# A nanobody against an Olsenella FeoA-like protein

The starting design is a nanobody that lies across a loop and the neighbouring strands and helix of its target, a ferrous iron transporter FeoA-like domain-containing protein from Olsenella.

Target: MNLSKATAGSRVRVTRLGGDMRQLSRLASVGVIPGSVLQVRRNDRRRPLLVFSRDTLLALGRRGCDDIQVEEVSA

Starting design: QLQLVESGGGLVQAGGSLRLSCTASGSVYSMGWFRQGPGKEREFVAYIIWSDGFTYYADSVKGRFTISRDNAKNTLYLQMNSLKSEDTAVYYCAAISDSPDDGDPVWGKGTRVTVSS

Here is the predicted structure of the unmutated complex.
Amino acid sequence: MNLSKATAGSRVRVTRLGGDMRQLSRLASVGVIPGSVLQVRRNDRRRPLLVFSRDTLLALGRRGCDDIQVEEVSA
Amino acid sequence: QLQLVESGGGLVQAGGSLRLSCTASGSVYSMGWFRQGPGKEREFVAYIIWSDGFTYYADSVKGRFTISRDNAKNTLYLQMNSLKSEDTAVYYCAAISDSPDDGDPVWGKGTRVTVSS
């Protein structure tokens, strides 16, 4: 599914990355590639998506989240 | 514990080529190359999904760099052609373990690439 549809409070594994290079660079700074696990902190479908990558909080633009494919994982 | 050993960095003239290698000690879901230039944030270069060989490149390197893998050696490569001064950076290998419970990246120590004009 698209990351833009991930449930707040869930953990998701990245299965594919693409799209917006500025957002990919921000994700790169914390080492996000396919297989990475993110914790969805906030997804109100309007404002930027808030996720944790390990101990780093990231605000991801809505548009770029449509290009990131994820699957939900157990907590 | 997954470990990464990188090699292949060095000094090269603009227009030249280098090949980076990174050997992983265990099974991986994916591997990739990242780089950090002087005074810049770490940026994505390319990744490969280990199971099917799917690759994705940053726009700035597409057509010049080729990421590949050798399954028998458990080794990631980055062939860098037509190098430019803006490619000067420390290049890091990164990997995600094939374990479903471990989604944190493992990083290599980095290998320096310097492109002189």

Numbering is sequential along each chain, without an antibody scheme. All structures and outcomes here are computed predictions rather than measurements.

Binder Y29, S30, Y47 and I49 surround target P34, with binder I96 alongside on target I33, G35 and S36. Farther out, binder F54 rests on target R16, and binder D104 forms a salt bridge with target R54. Each trial edits the reference, meaning the best design so far, and is judged against it.

## The P34 loop and its surroundings

Trial 1 combines Y29W, S30I and I49V, which I'd call a heavy loser for predicted binding. All three original side chains touch target P34, and S30 hydrogen-bonds to its backbone, which an isoleucine side chain cannot do. The variant cannot be placed reliably, so the cause stays uncertain.

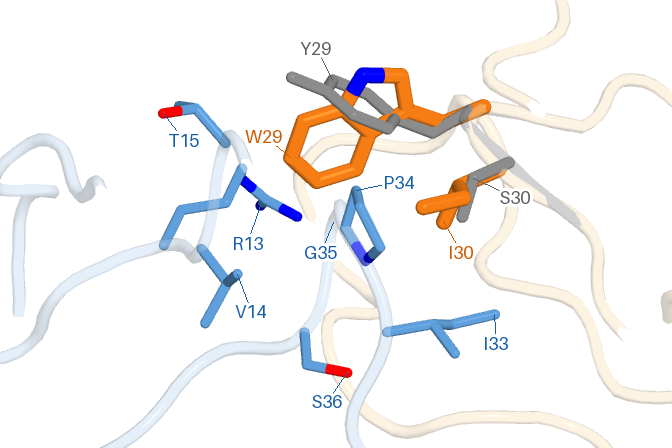
Y29W and S30I overlaid on the earlier pose near target P34 and G35, with old side chains gray, new ones orange and target residues blue. Throughout, dashed lines are the polar contacts of just the one model drawn; a bond that most other predictions lack is treated as absent in the text.

Trial 2 is D104N, and put simply, the binder is expected to stick about as before. The salt bridge to target R54 dwindles to a glancing contact, suggesting that this charge pair contributes little.

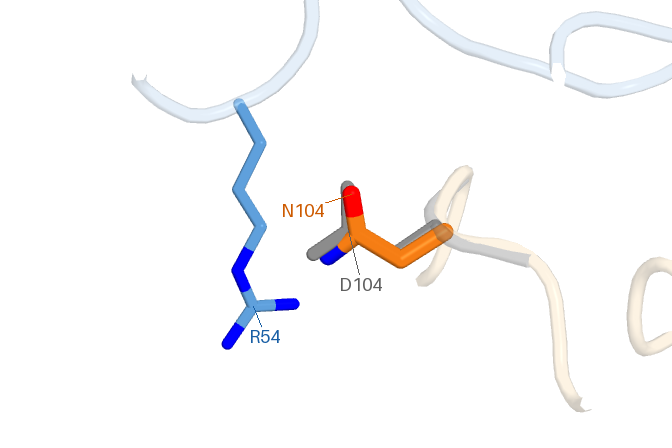
D104N beside target R54.

In trial 3, the prediction has the F54V and S97E variant binding worse than the reference. Valine hardly reaches target R16, where the ring lay, and binder Y47, Y56 and I96 lose some packing. Position 97 has no stable contact either way, so I suspect the missing ring, though the edits are not separated.

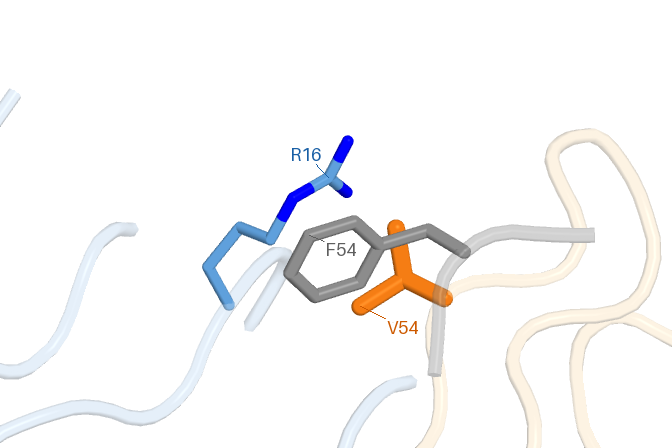
F54V beside target R16.

Computed for M31F with Y47R, trial 4: much weaker binding. Binder M31 only grazes target I33, whereas binder Y47 lies against target L17 and P34 and hydrogen-bonds to the L17 backbone. Arginine may suit that greasy patch poorly, but there is no dependable pose to check.

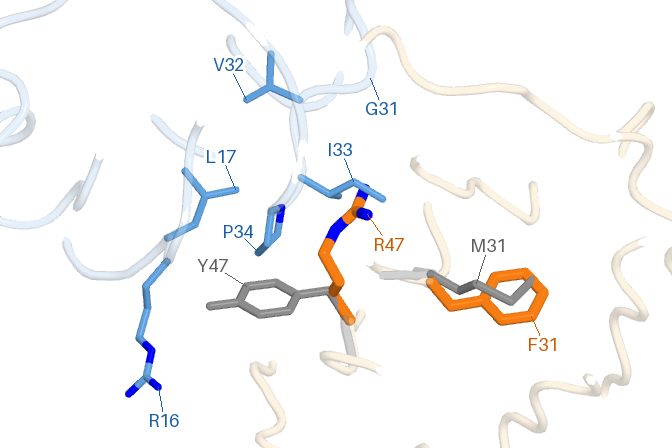
Y47R and M31F overlaid on the earlier pose near target L17, I33 and P34.

Trial 5 brings S30I, I49M and I96Y, a set I'd call a big loser in the prediction. The original residues cover target I33 through S36, and the variant finds no convincing placement. Crowding or the missing serine hydroxyl could be responsible.

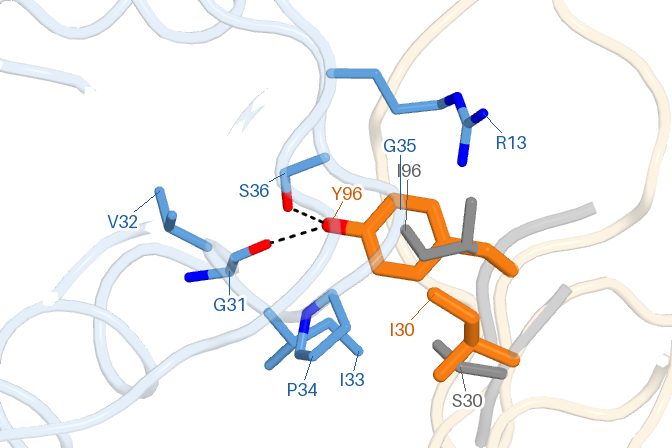
I96Y and S30I around target I33, P34, G35 and S36.

Trial 6, Y56Q, leaves the modelled grip essentially unchanged. Tyrosine touches target G18, M21 and L24 and hydrogen-bonds to the G19 backbone; glutamine bonds to the target L17 backbone instead. A new hydrogen bond from the binder F44 backbone to target S29 may help compensate. The starting design remains the reference.

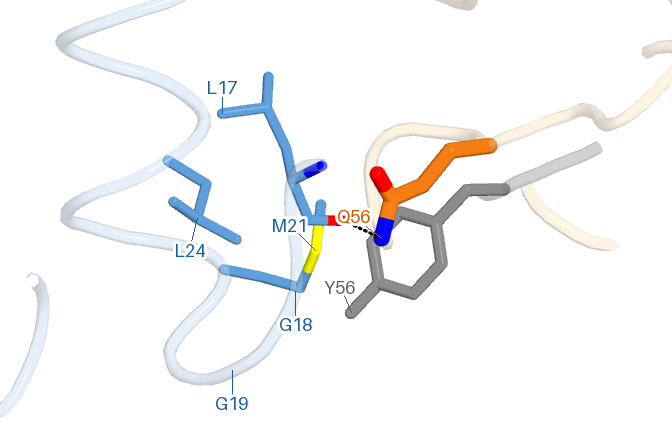
Y56Q near target L17, G19, M21 and L24.

## The long binder loop, between target R13 and R54

According to the prediction, trial 7's I96V and D104Q variant binds far better than the reference. Valine keeps target I33 and G35 but releases S36. Glutamine stays against target R54, trading the salt bridge for a hydrogen bond to target S53, while binder F44 and A58 gain contacts on the target helix. The credit belongs to the pair, and both carry forward.

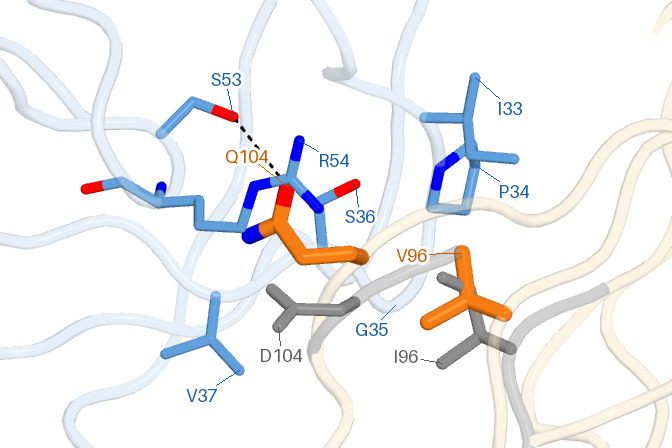
I96V and D104Q with target I33, G35, S53 and R54.

Computed for S99D in trial 8: tighter binding. A backbone hydrogen bond to target R13 fades to a light touch, so the contacts don't explain the gain. General attraction to this arginine-rich face is one possibility. S99D joins the reference.

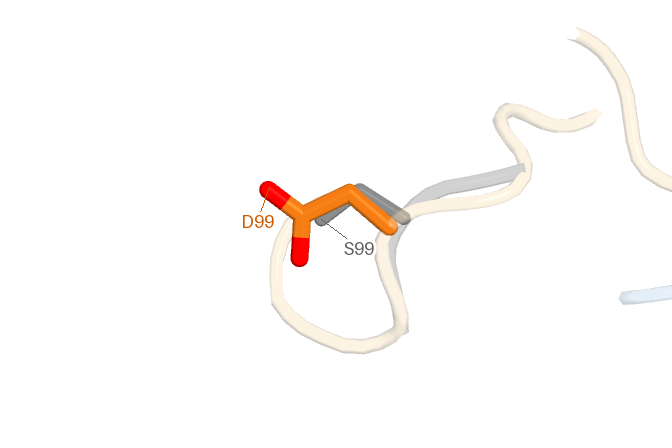
S99D, with no target residue near enough to draw.

I'd call trial 9, Q104N, a major loser for predicted binding. Asparagine still meets target R54 but loses the hydrogen bond to target S53, and contacts around target M21 rearrange. The amide is the same on a side chain one methylene shorter, so reach seems to matter.

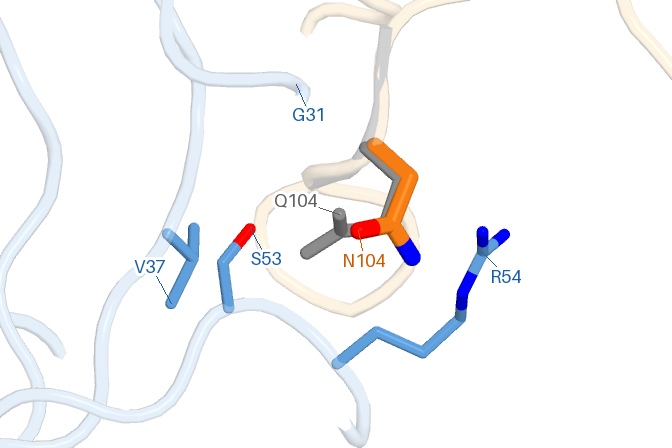
Q104N near target S53 and R54.

## Around target R16

Put simply, F54E in trial 10 is predicted to make the binder stick far less tightly. Glutamate forms a salt bridge with target R16, but the ring's packing goes, as do contacts with target T15, I33 and M21. An exposed charge pair apparently cannot replace a flat ring against this arginine.

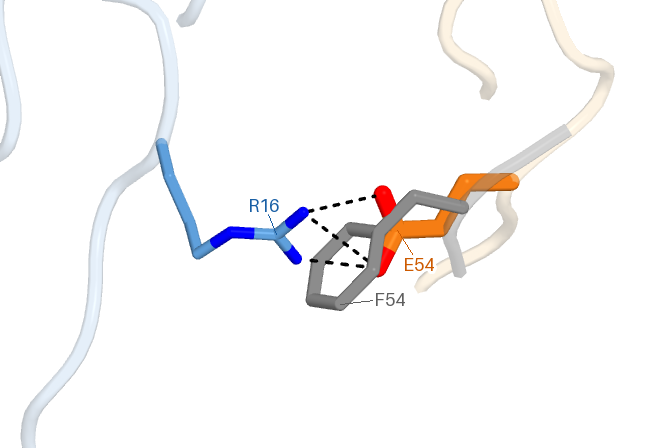
F54E beside target R16.

Trial 11's F54R, S97D and D98R variant is predicted to bind far worse than the reference. Binder R54 puts its positive charge close to target R16, and binder positions 97 and 98 lose their backbone hydrogen bonds to target R13. Repulsion and a loosened loop could both contribute.

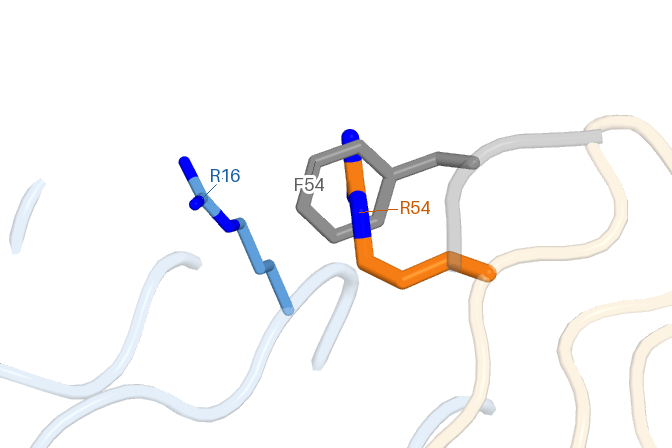
F54R beside target R16.

## Along target G31 to V37

For trial 12, V96Y with G103M, the computation gives much weaker binding. Binder V96 sits on target I33 and G35, and binder G103 pairs backbone to backbone with target V37. Both replacements are much bulkier, but without a trustworthy pose, crowding is only a guess.

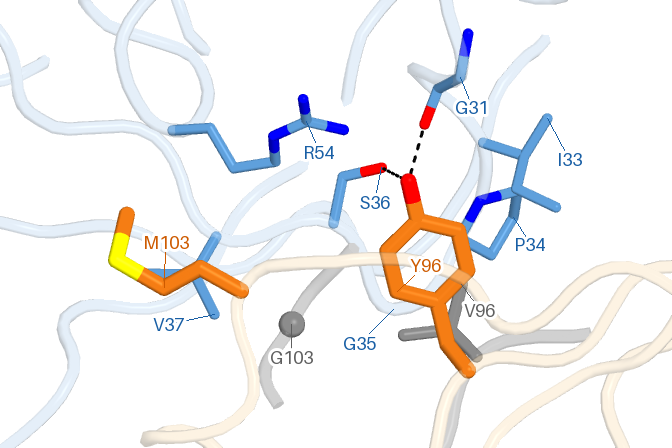
V96Y and G103M near target I33, G35 and V37.

I'd call Y29F, trial 13, neutral for predicted binding. The ring loses target P34 but stays on R13, T15 and G35, so the hydroxyl looks dispensable. The reference keeps tyrosine.

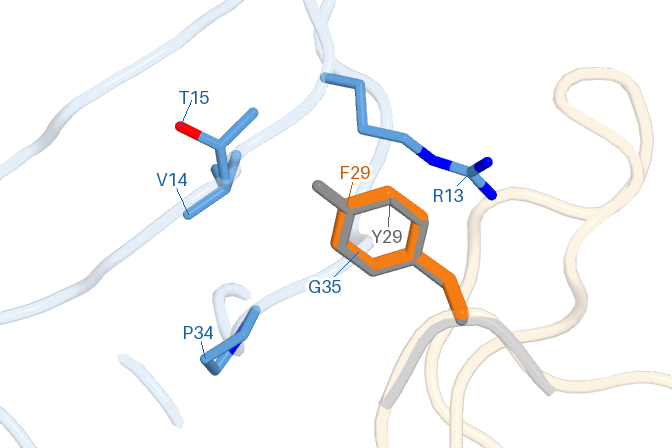
Y29F with target R13, T15, P34 and G35.

Trial 14 makes V96H, S97E and P105L, and the binder is expected to stick more tightly. Histidine keeps target I33 and G35 and hydrogen-bonds to both the backbone and side chain of target S36. Leucine extends proline's coverage of target G31 and I33 to A28. Binder E97 loses the backbone bond to target R13, while binder D98 switches to a salt bridge with it, and the binder G103 backbone swaps target V37 for R54. No edit is isolated, and all three carry forward.

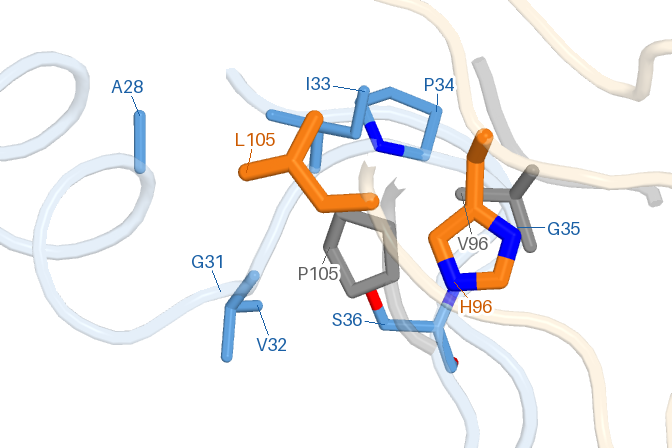
V96H and P105L with target A28, G31, I33 and S36.

According to the prediction, G103Q in trial 15 binds far worse than the reference. Glutamine keeps the backbone bond to target R54 and adds contact with target V37, yet binder D98 loses its salt bridge to target R13, and binder P100 its hydrogen bond to target R11. Glycine probably permits a loop shape that a side chain disturbs.

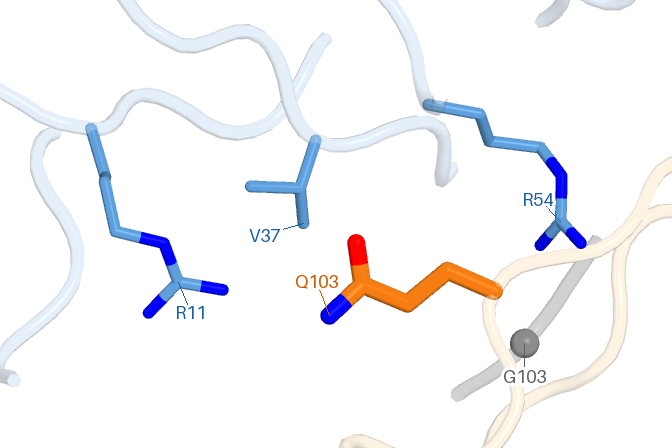
G103Q near target R11, V37 and R54.

Computed for Y29R with L105I, trial 16: much weaker binding. The new arginine sits close to the like charge of target R13 and gives up target T15 and P34, while isoleucine misses target A28. Binder D98 and P100 again lose those bonds. Either edit could be responsible.

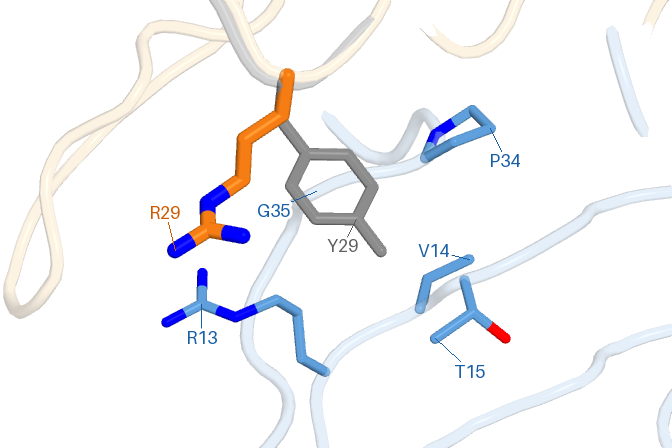
Y29R near target R13, T15, P34 and G35.

Trial 17 combines F54Y, H96V and Q104D, which I'd call a substantial loser for modelled binding. Tyrosine still lies on target R16, valine drops the hydrogen bonds to target S36, and aspartate restores the salt bridge to target R54. I suspect positions 96 and 104, though the added hydroxyl cannot be cleared.

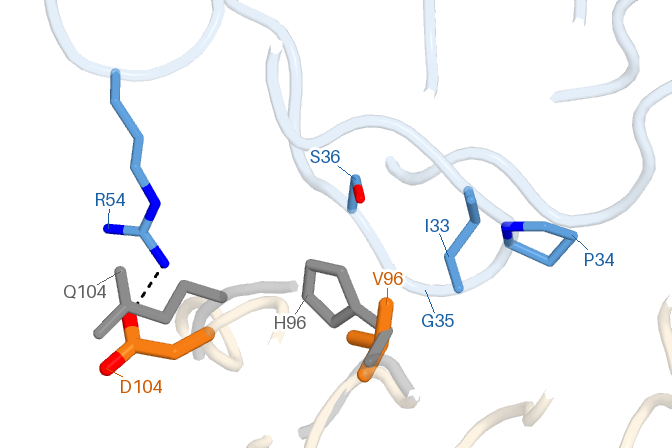
H96V and Q104D with target I33, S36 and R54.

## The whole interface

The best design comes from trial 14. It carries I96H, S97E, S99D, D104Q and P105L, and is predicted to bind far better than the start, with a confidently modelled interface.

Final design: QLQLVESGGGLVQAGGSLRLSCTASGSVYSMGWFRQGPGKEREFVAYIIWSDGFTYYADSVKGRFTISRDNAKNTLYLQMNSLKSEDTAVYYCAAHEDDPDDGQLVWGKGTRVTVSS

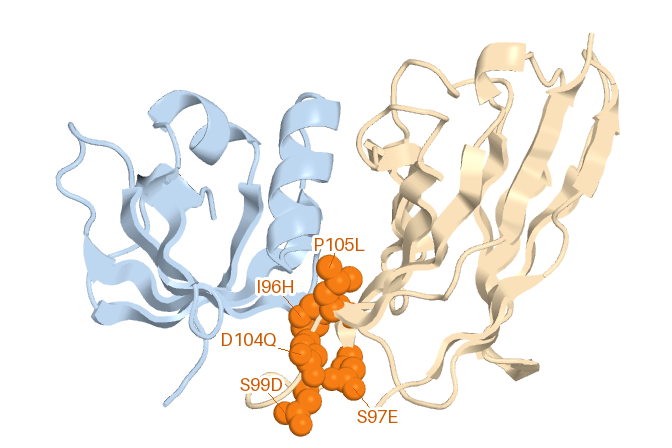
The final complex, target pale blue and binder pale orange, with side chains that differ from the start as orange spheres.

The predictions favor keeping binder S30, Y47 and I49 around target P34, although these were only changed in combinations. They favor aromatic rings against the target's arginines: tyrosine or phenylalanine at binder 29 for R13, and phenylalanine at binder 54 for R16. Binder 56 is more forgiving and accepts glutamine.

In the binder's long loop, they favor glycine at 103, the reach of glutamine at 104 and aspartate at 99, with binder D98 and D101 pairing with target R13 and R11. Histidine at 96, hydrogen-bonding to target S36, and leucine at 105, covering target A28, G31 and I33, are favored as a package with glutamate at 97.

They argue against arginines facing the target's own, against shortening binder Q104, and, less directly, against tyrosine at binder 96. Nor do they reward a salt bridge for its own sake: at target R16, the plain ring fares far better than the opposite charge.